Mutating a minibinder against a Microvirga nucleoside diphosphate kinase regulator

Target, the regulator or a domain of it: MTKKTARIAKPRITLTAVDHEKLSTLAEAALHTMPDVARELAEELDRAHILPGGKQRADAVHMGCEVDFRDDTTGRVQTVTLVYPHEADISQGRISVLTPIGTALIGLPLGQSIDWTTRTGESKRLTVLQIRKLASVEQEAV

Starting binder, 77 residues: SEEEKEAKLRILKELAEILMRYKYRGKLSEKQIKKIMRILKEFIKRKLENGEYRDEEDLLEQAISEMVMLILRIRDQ

Folding the sequences together gives this model.
């Protein structure tokens, strides 16, 4: 019997108290209807570190970030914005945290890779290349 | 369509079950639940009319997310 291939462990995620409460409420609400995704998210949240004073790490993916990542299987780079499910819009690159790739991305540090499983059961790896904050300052300038 | 109507009913049933757990725990009043359900019915209607969903599971995910934001907003107001 061959040893299972070693997988990259996801680091303990960091969140604001506001996002932790929103995500925890979302996972609880979805637990009976979408148990696989909700349970995975709840496990991440149970071990999460909550940053004091509403701070967010600039070097880790958080809700509302625009993220550039590489699909290490194909070498393709994609840009997405991580959002809550009711804000999702694939045509604008806004992906829900309640998806396999969204759950893999939340809390992942800049430059970090992680293994994740597609909706069809295929194991893949992604690497975070860039994290950008919401551009609200640029849109409200002037 | 009859498929969309059946999907809407299934989604509303799931949402109602979630909201009743909040009522049972004393987190929401019956009046608040009725208000949230009215808003959610309209949300789902618009999504169905505009085709802003991939499938029923996606629409349910969106509706649950909207419901959560409504619950938290009512508490904060």
């Amino acid at each position: 019997m061959t040893k299972k291939t070693a997988r990259i462990a996801k680091p303990r995620i960091t969140l604001t108290a506001v996002d932790h409460e929103k995500l925890s409420t979302l996972a609880e609400a979805a637990l009976h209807t979408m148990p696989d995704v909700a349970r995975e998210l709840a496990e991440e949240l149970d071990r999460a570190h909550i940053l004091p004073g509403g701070k967010q790490r600039a070097d880790a993916v958080h809700m509302g970030c625009e993220v550039d990542f590489r699909d290490d299987t194909t070498g393709r780079v994609q840009t997405v914005t991580l959002v809550y499910p009711h804000e999702a819009d694939i045509s604008q690159g806004r992906i829900s945290v309640l998806t396999p790739i969204g759950t893999a991305l939340i809390g992942l540090p800049l430059g970090q890779s992680i293994d994740w499983t597609t909706r069809t059961g295929e194991s893949k790896r992604l690497t975070v290349l860039q994290i950008r904050k919401l551009a609200s300052v640029e849109q409200e300038a002037v | 369509s009859e498929e969309e109507k059946e999907a809407k009913l299934r989604i509303l049933k799931e949402l109602a079950e979630i909201l009743m757990r909040y009522k049972y725990r004393g987190k929401l009043s019956e009046k608040q639940i009725k208000k949230i359900m009215r808003i959610l019915k309209e949300f789902i209607k618009r999504k169905l009319e505009n085709g802003e969903y991939r499938d029923e599971e996606d629409l349910l995910e969106q509706a649950i997310s909207e419901m959560v934001m409504l619950i938290l907003r009512i508490r904060d107001q």

The site comprised the target's helical stretch from E21 to T33, the adjoining M34, and a second patch from Y84 to I90. The binder met it mainly with its third helix. All structures and binding effects here were computed and may be mistaken. Each trial mutated the reference, meaning the best binder up to that point.

Trial 1. The mutations were R to Y at position 54 and L to N at position 60. R54, in a loop, lay near the target's like-charged R119, and L60 rested against target T33. Predicted binding worsened sharply. The variant had no reliable docked position and was dropped. Losing a nonpolar contact may have outweighed any relief of repulsion, but the mutations were not tested separately.

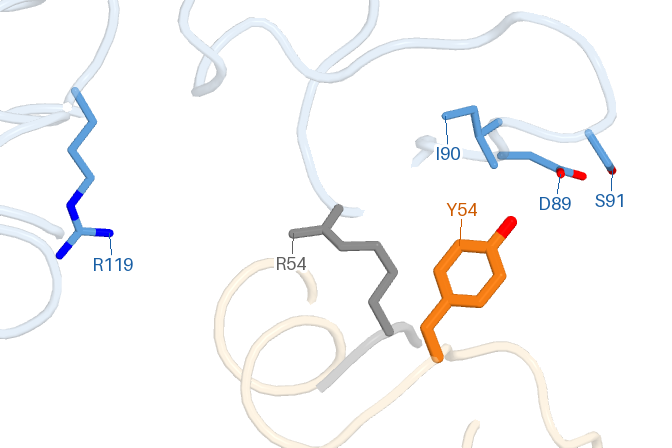
R to Y at position 54 near target D89, I90, S91 and R119, with the old side chain gray, the new one orange and target residues blue. The close-ups each come from a single predicted structure, whose polar contacts are dashed; the text follows the consensus of the predictions, so the two can differ.

Trial 2. E became P at position 52, a loop site with no steady target contact. The modelled complex was far more stable, and this became the reference. P52 lay against target D89. Proline probably helped by stiffening the loop and removing a negative charge near that aspartate.

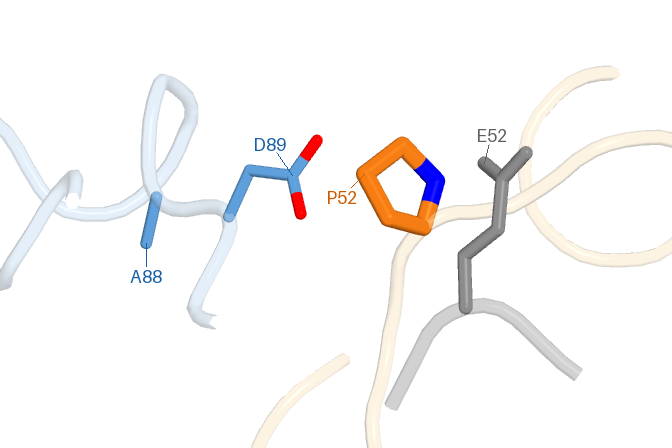
E to P at position 52, beside target A88 and D89.

Trial 3. Next came L to K at position 72 and R to A at position 75. L72 touched target E21, K22 and T25, while R75 formed a salt bridge with that E21. Predicted affinity fell steeply, and no dependable complex emerged. Deleting the bridge and placing lysine beside target K22 were both plausible causes.

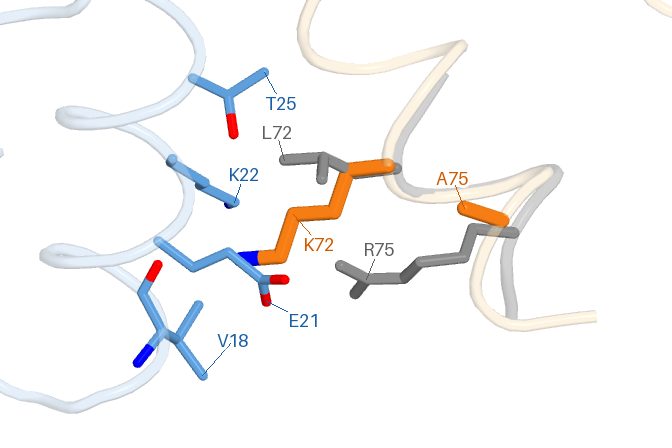
L to K at position 72 and R to A at position 75, overlaid on the earlier pose with target V18, E21, K22 and T25.

Trial 4. I became L at position 64, where isoleucine contacted target A29 and T33. In the reference, this swap was predicted to impair binding severely, and it was discarded. Leucine touched target A29 and A30 instead. That small shift did not explain so large a loss.

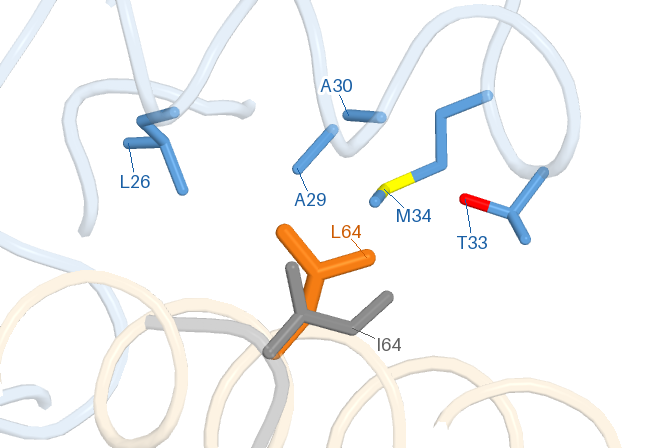
I to L at position 64, with target L26, A29, A30, T33 and M34.

Trial 5. This paired Q to L at position 62 with S to T at position 65. Both original residues touched target P85 and H86, and S65 hydrogen-bonded to that histidine's backbone and side chain. The variant was predicted to be a much poorer binder and could not be placed confidently. Threonine's extra methyl may have crowded the hydrogen bonds, though leucine could equally have been responsible.

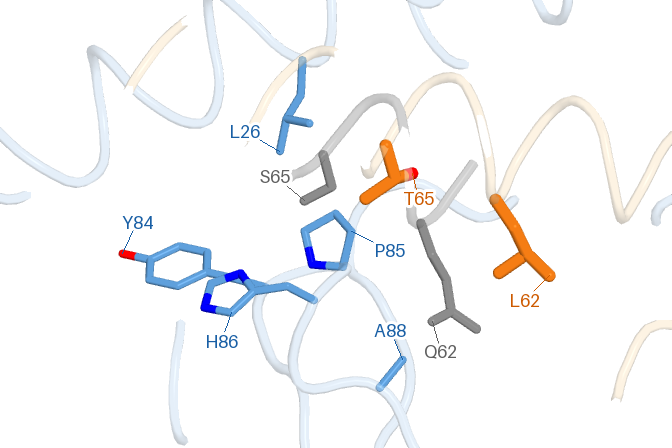
S to T at position 65 and Q to L at position 62, with target L26, Y84, P85, H86 and A88.

Trial 6. S became L at position 65, replacing the same hydrogen-bonding partner of target H86. Computed binding deteriorated greatly, again without a trustworthy pose. Leucine is bulkier and has no hydroxyl, so this spot probably needed something small and polar.

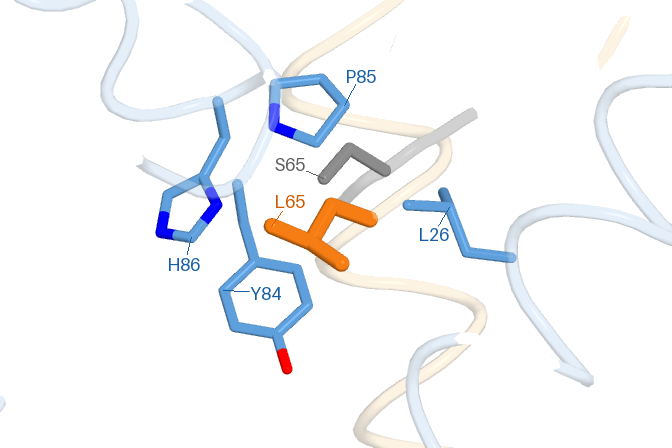
S to L at position 65, with target L26, Y84, P85 and H86.

Trial 7. The mutations were E to A at position 61, which touched target M34, and Q to K at position 62, which touched target P85 and H86. The complex was predicted to be more stable, making this the reference. A61 still met target M34. K62 kept glutamine's contacts and added hydrogen bonds to the backbone of target P85 and A88. Binder F43 lost target H86, and binder I64 lost target T33. Lysine's long reach and amino group suit backbone carbonyls, but alanine may have shared the credit.

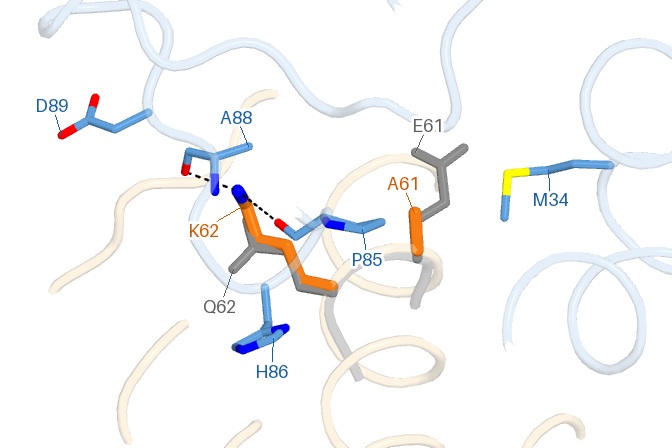
Q to K at position 62 and E to A at position 61, with target M34, P85, H86, A88 and D89.

Trial 8. K became Q at position 47, in the second helix, where lysine only grazed target H86. Predicted affinity was maintained, so the reference stayed. Glutamine made no lasting contact, suggesting the original one mattered little.

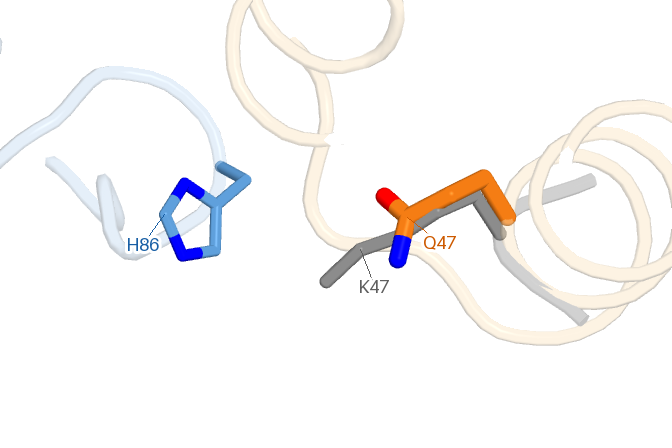
K to Q at position 47, near target H86.

Trial 9. This combined E to K at position 3, in the first helix, with D to S at position 55, in a loop. Neither original residue engaged the target steadily. The swaps left modelled binding essentially unaltered and were not kept. Both positions remained off the interface, and a new contact between binder R54 and target I90 brought no evident benefit.

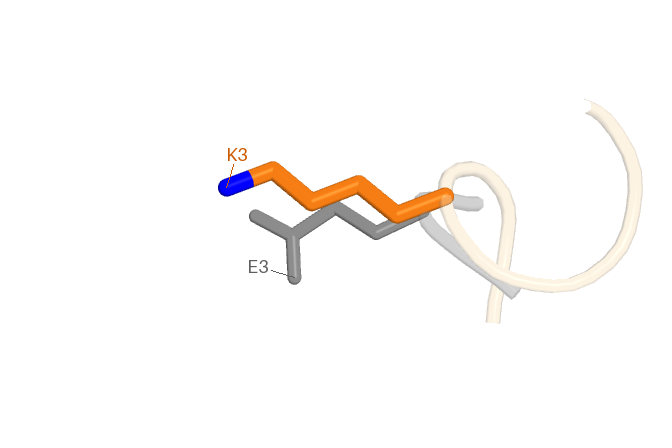
E to K at position 3, with no target residue close enough to draw.

Trial 10. Here the mutations were M to V at position 69 and L to V at position 72. M69 reached target K22, Y84 and H86, and L72 covered target E21, K22 and T25. The result was a far weaker predicted binder. V69 merely brushed target H86 and V72 lost target T25, although binder V68 picked up target K22. The shorter side chains probably left gaps, and valine also favors helices less.

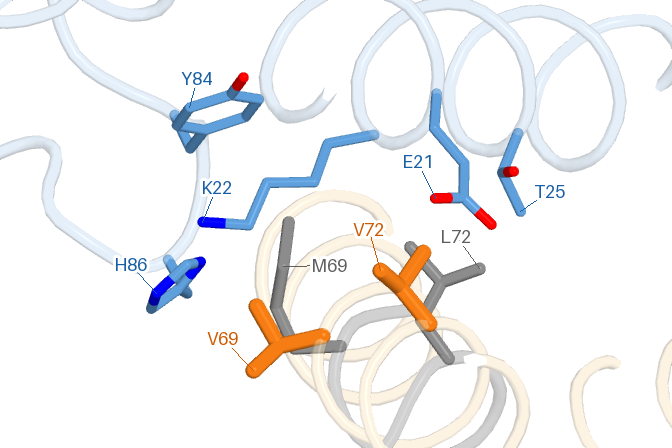
L to V at position 72 and M to V at position 69, with target E21, K22, T25, Y84 and H86.

Trial 11. E became R at position 57, where glutamate skimmed target M34. Predicted binding held, and the reference stood. Arginine lightly touched target T33 and M34, while binder R54 again met target I90. This position seemed too peripheral for its charge to matter.

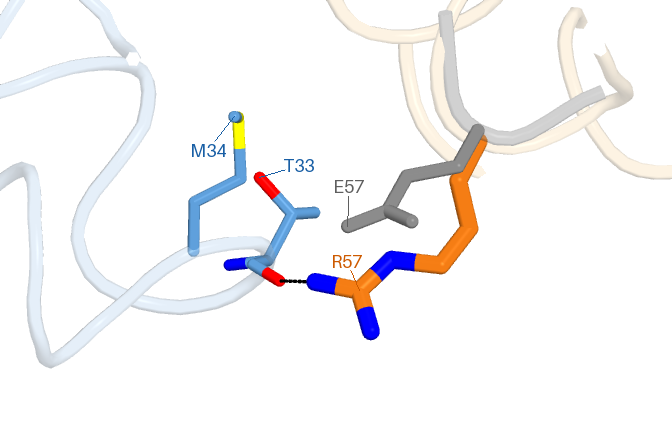
E to R at position 57, near target T33 and M34.

Trial 12. E became K at position 66, which had only marginal contact with target H86. The computed complex was about as stable as before, so the mutation was left out. Lysine's contact was just as faint, which likely explained why reversing the charge did little.

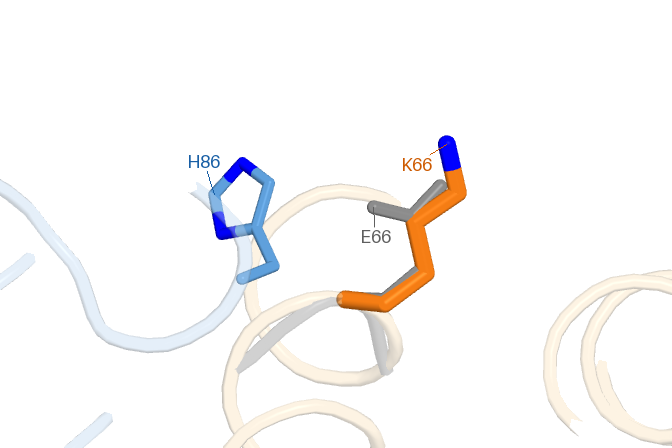
E to K at position 66, near target H86.

Trial 13. The mutations were N to K at position 50, which had no steady target contact, and I to L at position 64, which now touched only target A29. Expected affinity stayed about level, and neither was adopted. K50 remained unengaged, and L64 met target A29 and A30. Binder E57 gained a salt bridge to target R119, and binder L60 reached target M34. The contrast with trial 4 suggested that leucine's effect depended on context, since positions 50, 61 and 62 all differed.

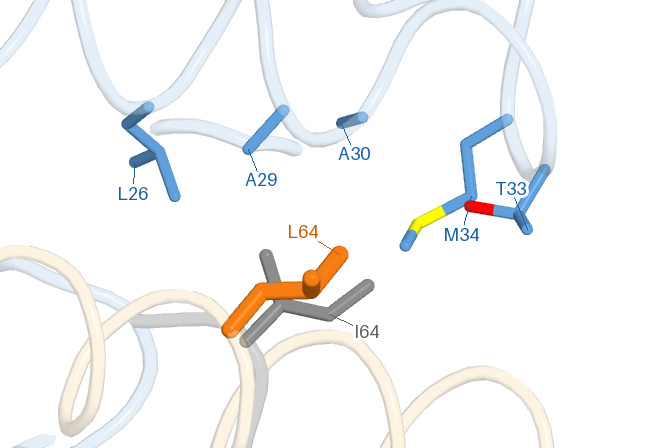
I to L at position 64, shown with target L26, A29, A30, T33 and M34.

Trial 14. V became N at position 68, where valine sat against target T25 and L26. The swap badly impaired predicted binding, leaving no convincing docked arrangement. Burying a polar amide against the target's leucine was the likely cost.

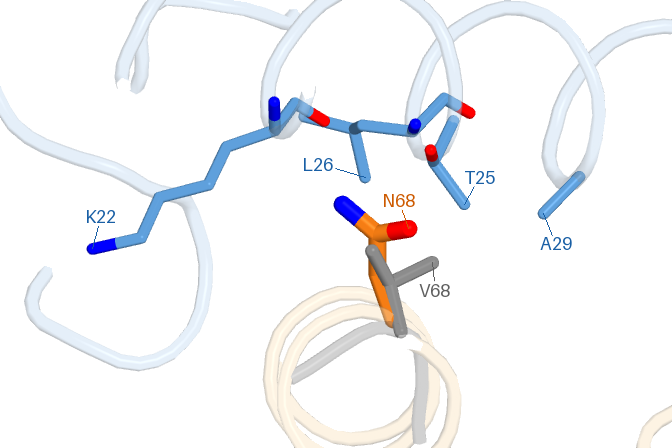
V to N at position 68, overlaid on the earlier pose with target K22, T25, L26 and A29.

Trial 15. This paired K to L at position 62 with V to P at position 68. K62 hydrogen-bonded to the target backbone at P85 and A88, and V68 contacted target T25 and L26. The variant was predicted to be a greatly inferior binder, with uncertain placement. Leucine cannot make those side-chain hydrogen bonds, and proline tends to kink a helix, so either might have sufficed.

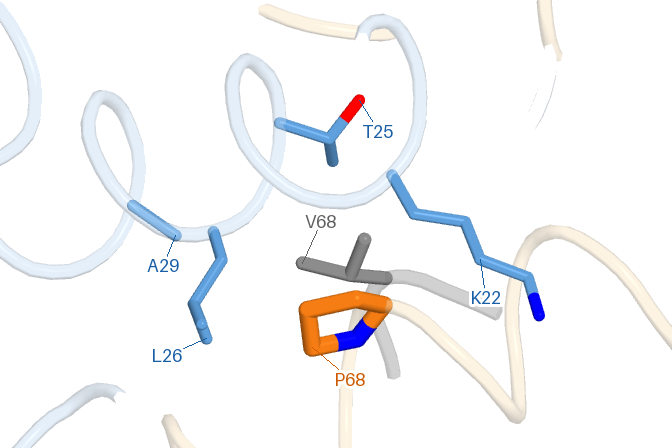
V to P at position 68, with target K22, T25, L26 and A29.

Trial 16. E became Y at position 66, at the fringe of target H86. Modelled binding held steady, and the reference was retained. Tyrosine made fuller contact with that histidine, but the extra surface apparently added little.

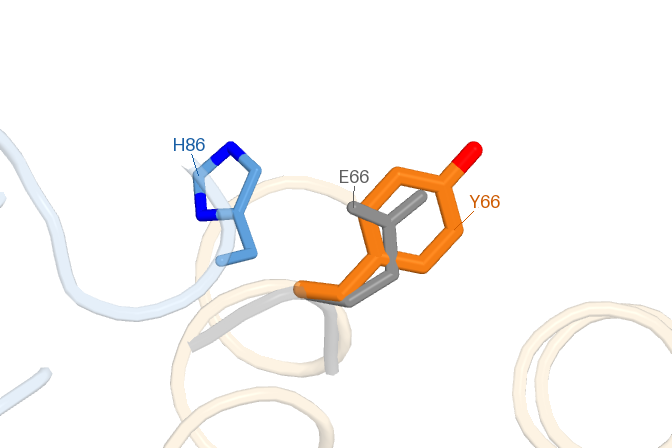
E to Y at position 66, beside target H86.

Trial 17. Y became V at position 22, in the first helix, where tyrosine grazed target T25 and E28. The complex was predicted to be about equally stable, and the mutation was not kept. Valine brushed target E28 and A29. Binder Y24 gained a hydrogen bond to target E21 and contact with target T25, while binder R25 lost its salt bridge to target E28 and binder V68 lost target L26. These shifts may have cancelled out.

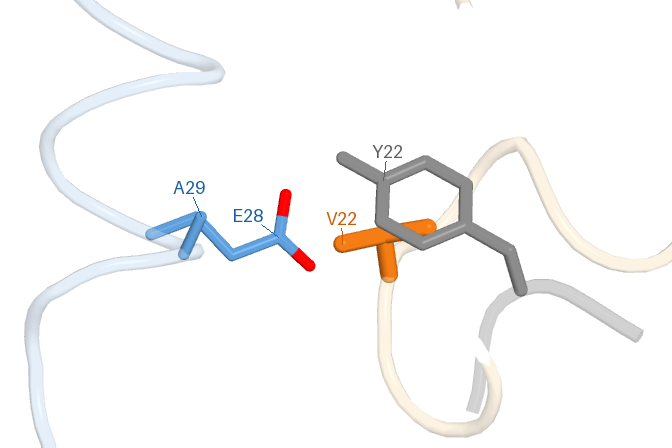
Y to V at position 22 near target E28 and A29, with the old binder overlaid on the new pose.

The best design came from trial 7 and carried E to P at position 52, E to A at position 61 and Q to K at position 62. It was predicted to bind far better than the start, with a confidently modelled interface.

Final binder: SEEEKEAKLRILKELAEILMRYKYRGKLSEKQIKKIMRILKEFIKRKLENGPYRDEEDLLAKAISEMVMLILRIRDQ

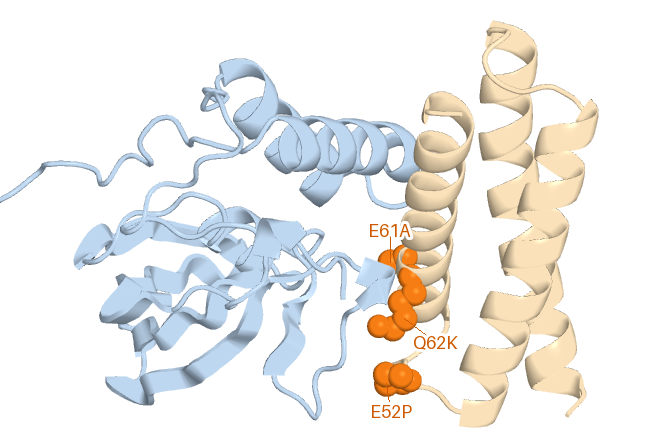
The final complex, target pale blue and binder pale orange, with side chains that differ from the start as orange spheres.

The predictions favored a binder whose third helix bridged both target patches. Along the target's helix, that meant nonpolar L60, I64, V68 and L72 on the binder, with M69 reaching target Y84 and H86, and R75 pairing with target E21. At the other patch, they favored small, hydrogen-bonding S65 against target H86, K62 reaching the target backbone (tested together with A61), and loop residue P52 beside target D89. Binder positions 3, 22, 47, 55, 57 and 66 tolerated the replacements tried.

The clearest things to avoid were bulk at binder position 65 and a polar amide at 68. Paired mutations also argued against shortening 69 and 72 together, or giving up L72 and R75 together, and leucine at 64 was at best neutral.